Scientist: The binder covers a patchwork of loops, a helix face and a bit of strand on a GIY-YIG domain-containing protein from Candidatus Ratteibacteria.

The target is: MNASDCENFGEIGNFLQVIESWRQYENSPVTYFVVLNHSIPRLNGSSDILYIGYTENLGGENGRLWNYRYATEGNGNDFRIREYARRLVERGDSVSLRLCEQPPDGYSSHQYEGNLLKKFREEHWELPPWNSQG

The starting minibinder is: HRRRRRQRIQREALLERIEEAIQVLERAGDPFHRYEIEQLRQIYDYIAYHDDVDDAFLESISRYVAMLLYLLS

Here is the predicted structure of the unmutated complex.
């Protein structure tokens, strides 16, 4: 399952640059991907998707981008994902953010995240590498 | 046979790399790595118990382990 195979996603830029620019984004519900510039091996097949997520609040203070931008050690998942992305960029890769504001018919953004996680696990026998597996 | 000796060397090298990967993830101390550590232990045990796995499987696991470390360390 590659990010380009999923409906209604658009790339909005480099992940680290987008979270830095959080003020430019409206507070809206989205499903999102954190994506590597190339496919990587999974237990079954390959994927370029590093993380599948959802938020009710993309922009604004205490929104999803704000939380990634200002996460510190001890803030759990947000800090970890930002630091993993930073290390990959330092190693010469590109990490992008893709958003879905209009999920397919009958899905909320939260339900679409759940559907994509289920499909990813069915195809690859695991969740994306930066998602909690448990 | 030369092929069996070569595969045994490849298996032993891969088992060492899996152990090293587990140690790296354990030293990070991140509870989100618990599943990956358990998965690597299961893969280790499978390869260590089955001496009849093919070379393509060993190569696939080697690439998976290397990329897992690249993404998580």
């Amino acid at each position: 399952m590659n990010a380009s195979d999923c409906e209604n996603f658009g790339e909005i830029g480099n992940f680290l640059q987008v979270i830095e620019s959080w003020r430019q984004y409206e507070n809206s519900p989205v499903t999102y991907f954190v994506v590597l510039n190339h496919s990587i091996p999974r237990l079954n097949g390959s994927s370029d998707i590093l993380y599948i997520g959802y938020t009710e609040n993309l922009g604004g203070e205490n929104g999803r981008l704000w939380n990634y931008r200002y996460a510190t050690e001890g803030n759990g998942n947000d800090f970890r994902i930002r630091e993993y992305a930073r290390r990959l960029v330092e190693r010469g890769d590109s990490v992008s953010l893709r958003l879905c504001e209009q999920p397919p018919d009958g899905y909320s953004s939260h339900q679409y995240e759940g559907n994509l996680l289920k499909k990813f696990r069915e195809e690859h026998w695991e969740l994306p590498p930066w998602n909690s597996q448990g | 046979h030369r092929r069996r000796r070569r595969q045994r060397i490849q298996r032993e090298a891969l088992l060492e790399r899996i152990e090293e990967a587990i140690q790296v993830l354990e030293r990070a101390g991140d509870p989100f790595h618990r599943y990956e550590i358990e998965q690597l232990r299961q893969i280790y045990d499978y390869i260590a118990y089955h001496d009849d796995v093919d070379d393509a499987f060993l190569e696939s696991i080697s690439r998976y382990v290397a990329m897992l470390l690249y993404l998580l360390s």

Colleague: That surface mixes hydrophobic and charged side chains, and the binder meets it mainly with helices 2 and 3. All structures and binding effects here are computed predictions, not measurements. Each round modifies the template, the best design so far.

Scientist: What does I18L+S60H+Y64W do? Only Y64, on helix 3, has steady partners: target R42, L43 and E126.

Colleague: Predicted affinity rises, making this the template. W64 keeps those partners, H60 hydrogen-bonds to target R42's backbone, and L18, on helix 1, stays uninvolved. The added bond or broader ring may help.

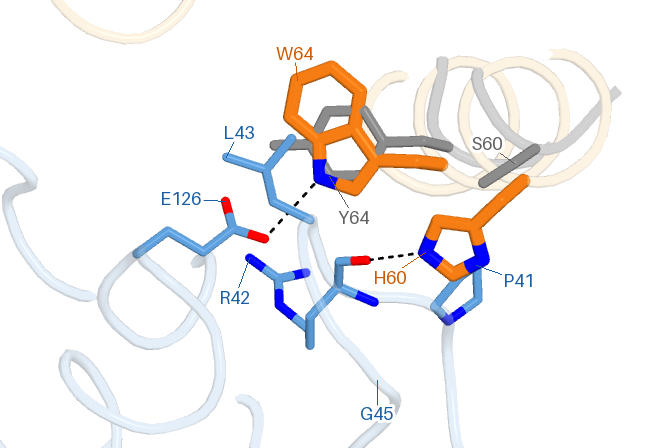
Y64W and S60H near target R42, L43 and E126, with old side chains gray, new ones orange and target residues blue. In every panel, a dashed line is a polar contact in that particular model; the text counts only contacts that most of the models share.

Scientist: And F32Q+W64Y+Y70D? Besides reverting W64, it replaces helix 2's F32, against target R80 and W130 through S132, and helix 3's Y70, against target L88, R91 and D93.

Colleague: Predicted affinity falls sharply. The binder shifts, Q32 disengages, and D70 forms a salt bridge with target R91, which probably cannot replace the aromatic packing.

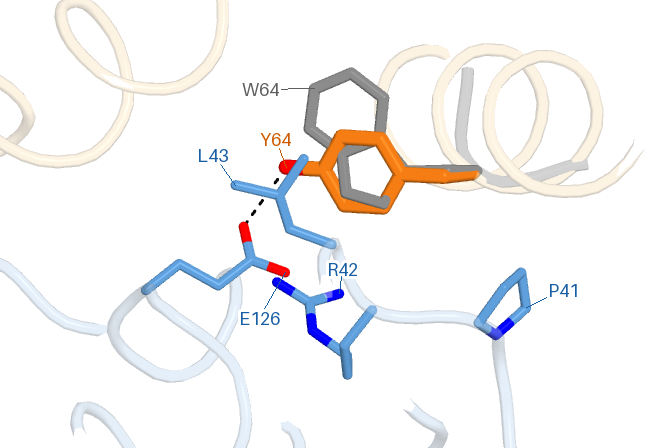
W64Y beside target P41, R42, L43 and E126.

Scientist: What about R63Y+L71G+L72R, on helix 3? R63 grazes target P41, L71 nestles among target I40, L50, L88 and P129, and L72 meets target Y84.

Colleague: It is predicted to bind far more weakly. No reliable placement emerges, though glycine would plausibly leave that hydrophobic pocket empty.

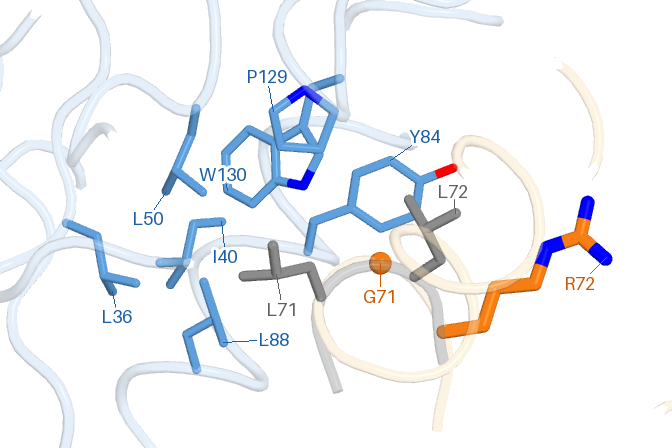
L71G and L72R with target I40, L50, Y84 and L88.

Scientist: Does F32Y matter, at the ring lying against target R80 and W130 through S132?

Colleague: Predicted affinity holds level, so the template stays. Y32 retains only target R80, which loses its salt bridge to binder D30. The lost contacts seem dispensable here.

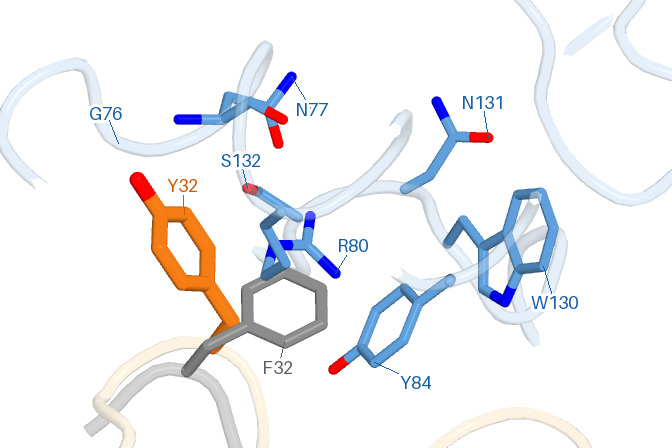
F32Y near target R80, W130, N131 and S132.

Scientist: How about L71D alone, in the pocket around target I40 and L50?

Colleague: Predicted affinity falls steeply, and the binder's position becomes uncertain. Burying a charge among hydrocarbons is probably too costly.

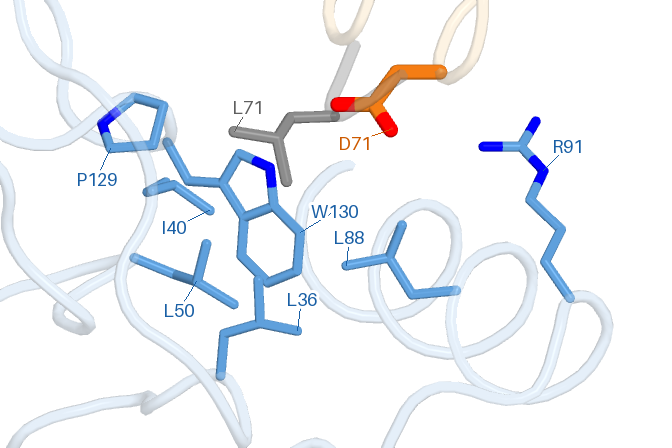
L71D overlaid on the earlier pose, near target I40, L50 and L88.

Scientist: And L71Y, in that same pocket?

Colleague: It too is predicted to bind much more weakly. Tyrosine keeps target I40 and P129 and hydrogen-bonds to R42, but loses L50 and L88, suggesting that leucine's shape fits better.

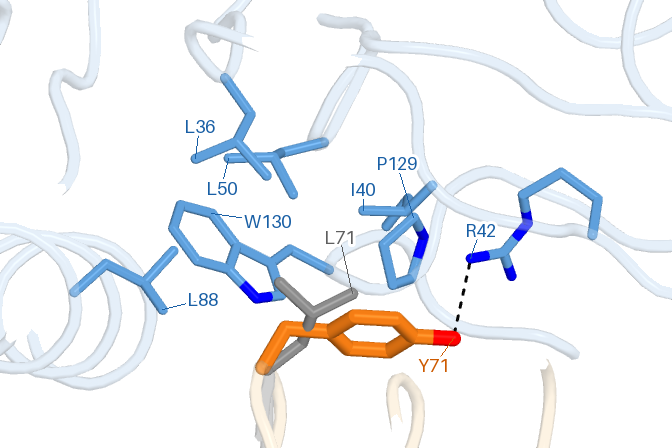
L71Y among target I40, R42, L50 and P129.

Scientist: What follows from F32L+E36D+L72N? F32 and L72 lean on target R80 and Y84 respectively, while helix 2's E36 skims target P129 and Q133.

Colleague: A large fall in predicted affinity, with no dependable bound arrangement. Reduced hydrophobic coverage may contribute, but the substitutions cannot be separated.

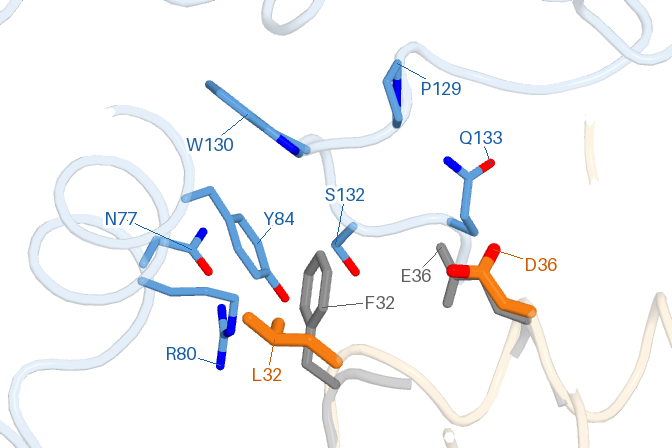
F32L and E36D overlaid on the earlier pose, near target R80, P129 and Q133.

Scientist: Take H33L+Y35D, on helix 2. H33 hydrogen-bonds to target Y84, and Y35 rests against target Q133 and G134.

Colleague: This is predicted to bind more tightly and becomes the template. L33 only brushes Y84, while D35 adds a hydrogen bond to G134's backbone. That bond may help, though binder I43 also settles against target L43.

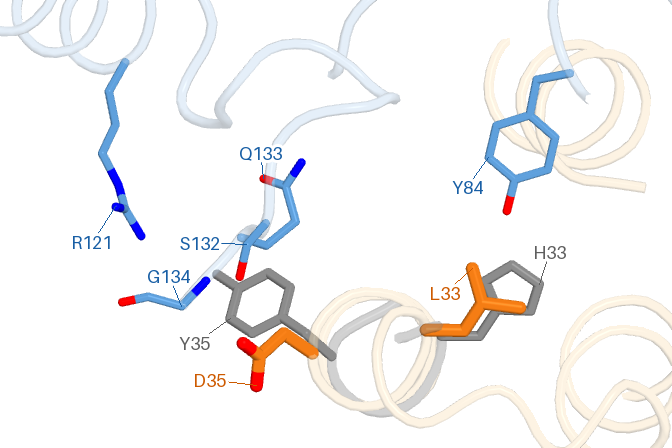
Y35D and H33L with target Y84, Q133 and G134.

Scientist: What of H60N+R63Q+L71M? H60 bonds to the target backbone at R42 and L43, R63 grazes target P41, and L71 fills the pocket.

Colleague: Predicted affinity falls a long way. N60 preserves the bonding and Q63 lies against P41, but M71 trades target L50 for L36. Poorer pocket fit is a plausible cause.

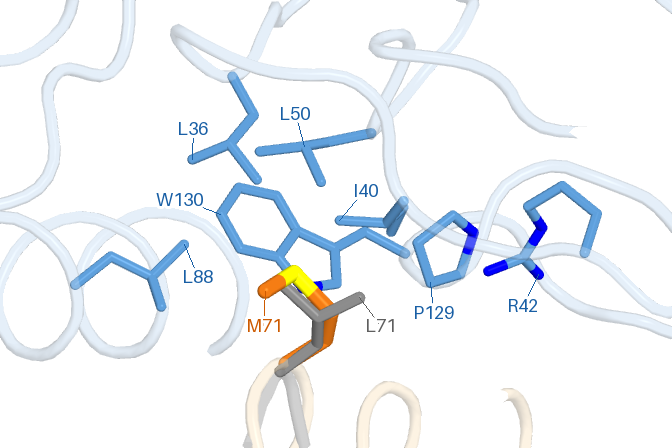
L71M among target L36, I40, L50 and L88.

Scientist: And D35S, where aspartate bonds to target G134?

Colleague: Predicted affinity is essentially unchanged, and D35 stays. Serine touches only target Q133, so that bond appears unnecessary.

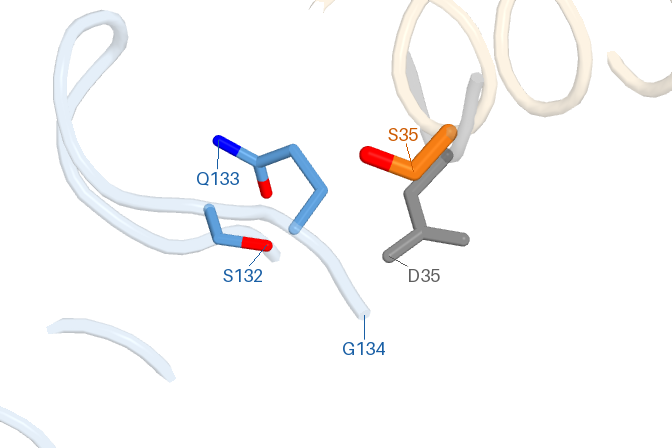
D35S beside target S132, Q133 and G134.

Scientist: Consider L33F+D35N+Q39N. L33 brushes target Y84, D35 holds target G134, and helix 2's Q39 lightly meets target L43, W125, E126 and Q133.

Colleague: That variant is predicted to bind more weakly. F33 still only brushes Y84, N35 skims Q133, and N39 skims E126. Looser contact along helix 2 may be responsible.

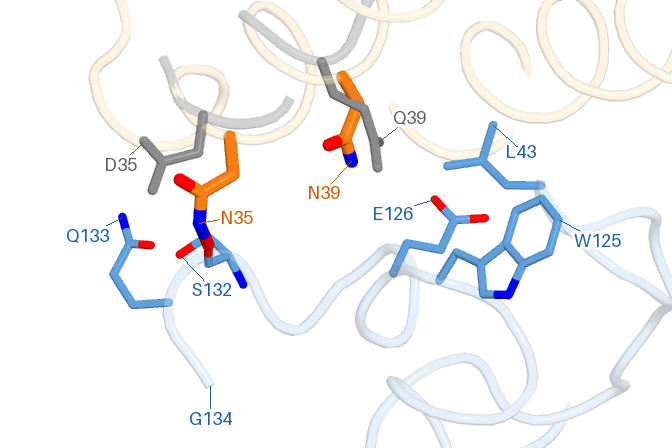
D35N and Q39N near target E126, Q133 and G134.

Scientist: How does F32M+L33R+W64M fare? F32 adjoins target R80, L33 brushes target Y84, and W64 covers target R42 and L43 while bonding to E126.

Colleague: Predicted affinity falls heavily. R33 bonds to the target backbone at P129 and N131, but M32 leaves R80 and M64 loses the E126 bond. Removing both rings probably outweighs the gains.

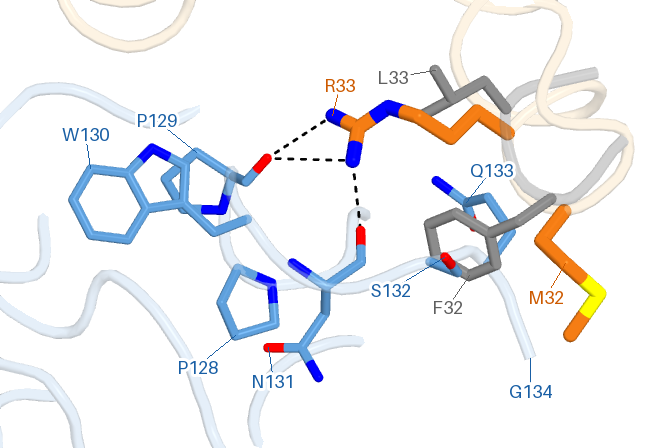
F32M and L33R near target P129, N131 and S132, with the old binder overlaid on the new pose.

Scientist: And Q39I alone, given glutamine's light contact with target L43, W125, E126 and Q133?

Colleague: It is predicted to bind far more weakly. I39 grazes only L43, and binder F32 loses target W130. Glutamine may suit these partly polar surroundings, but the contacts hardly explain so large an effect.

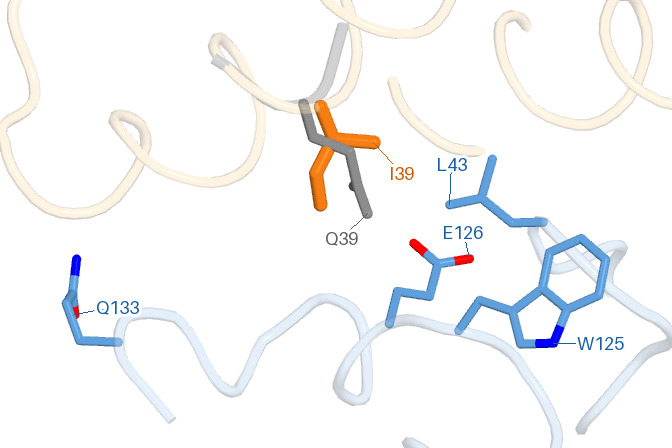
Q39I beside target L43, W125, E126 and Q133.

Scientist: What about L33Q+M67D? L33 brushes target Y84, and helix 3's M67 covers target I40 and P41.

Colleague: Predicted affinity falls sharply. Q33 hydrogen-bonds to Y84, as histidine did, while D67 holds a charge against methionine's nonpolar partners, the likelier problem.

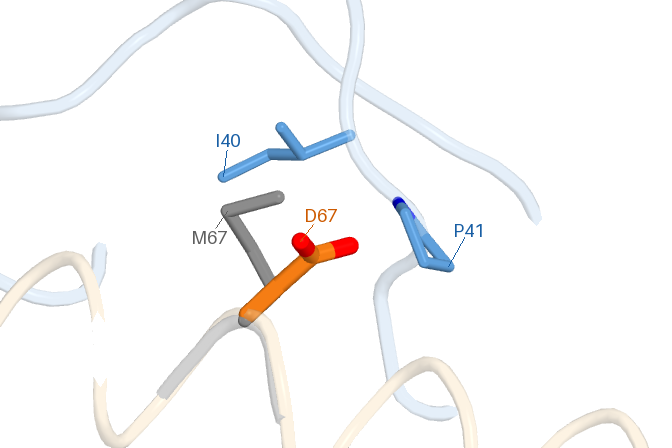
M67D against target I40 and P41.

Scientist: And E36R? The template's glutamate sits close to target E126.

Colleague: Predicted affinity rises, and the template takes this substitution. R36 forms a salt bridge with E126 and both touches and hydrogen-bonds to target Q133. Turning repulsion into attraction likely explains the gain.

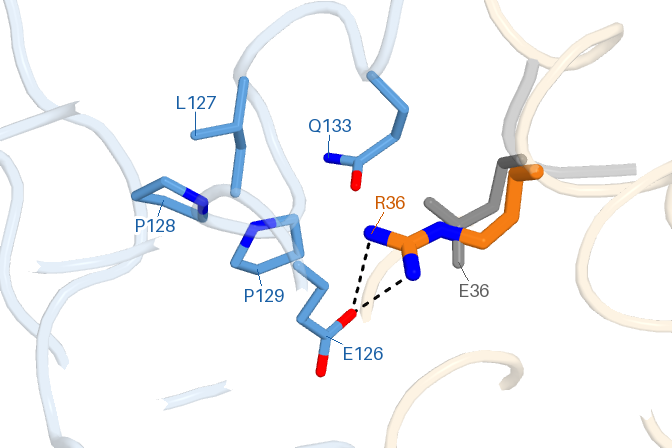
E36R near target E126 and Q133.

Scientist: What does S73T change? This terminal serine shares a backbone hydrogen bond with target R91.

Colleague: Predicted affinity stays about level, so serine remains. Threonine keeps the bond, which presumably depends little on the side chain.

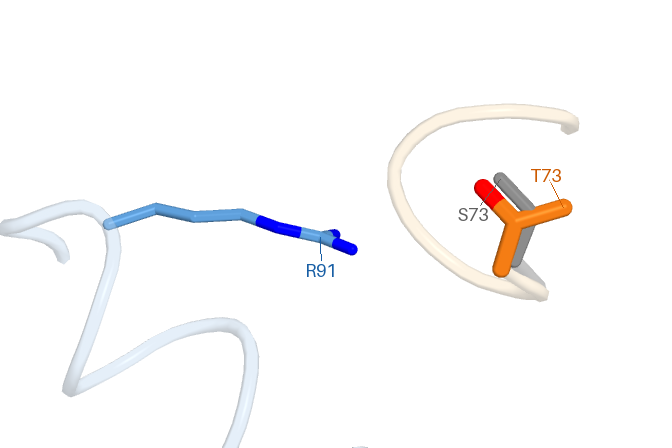
S73T beside target R91.

Scientist: And D55S, at a helix 3 position without a steady target partner?

Colleague: It is predicted to bind about equally well and is not adopted. Serine finds no partner either, which probably explains the indifference.

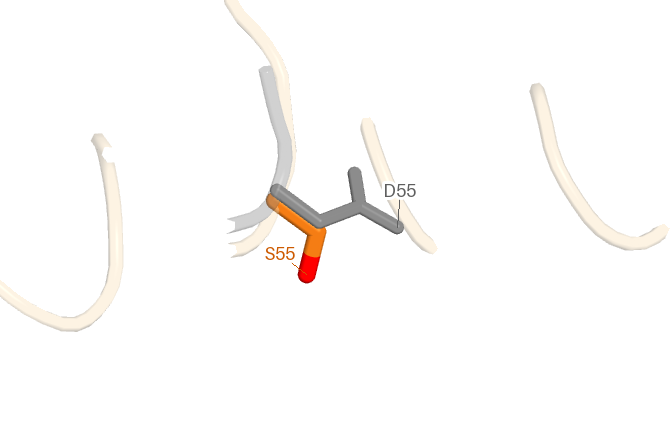
D55S, with no target residue close enough to draw.

Scientist: How about I43V+S73T? Binder I43, on helix 2, now just reaches target L43, and S73 bonds to target R91.

Colleague: Predicted affinity hardly moves, leaving the template as it is. Both contacts persist. Binder Q39 gains a bond to target E126 while binder H60 loses its bond to L43, perhaps an even trade.

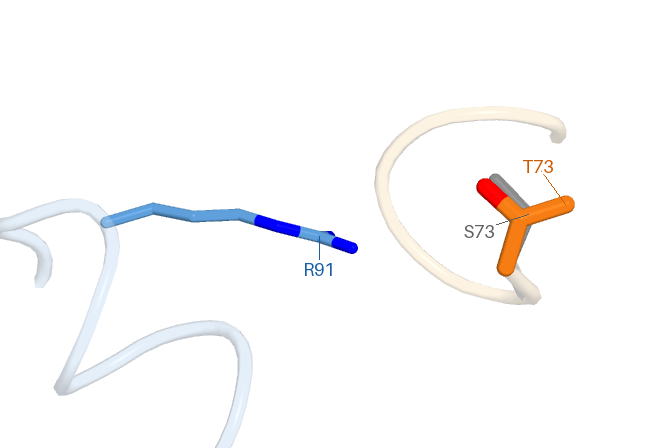
S73T next to target R91.

Scientist: Which design is best overall?

Colleague: The one carrying I18L+H33L+Y35D+E36R+S60H+Y64W, predicted to bind far more tightly than the start.

Its sequence is: HRRRRRQRIQREALLERLEEAIQVLERAGDPFLRDRIEQLRQIYDYIAYHDDVDDAFLEHISRWVAMLLYLLS

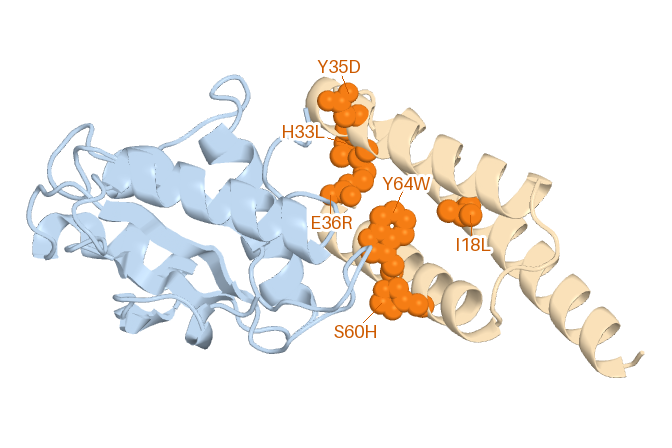
The final complex, target pale blue and binder pale orange, with side chains that differ from the start as orange spheres.

Scientist: So what does this target want from a binder?

Colleague: The predictions most clearly favor leucine at binder position 71 for the hydrophobic pocket, arginine at 36 opposite target E126, and glutamine retained at 39.

With less certainty, because the substitutions come in groups, they favor aromatic rings at binder positions 32, 64 and 70, against target R80, R42 and L88 respectively. The same goes for hydrophobic side chains at 67 and 72, covering target I40 and Y84, and a side chain at 60 that can hydrogen-bond to the target backbone. Binder positions 35, 43, 55 and 73 tolerate the replacements tried.

They argue against putting charge on the hydrophobic patch, reshaping the leucine in the pocket, or giving up aromatic packing for extra polar bonds.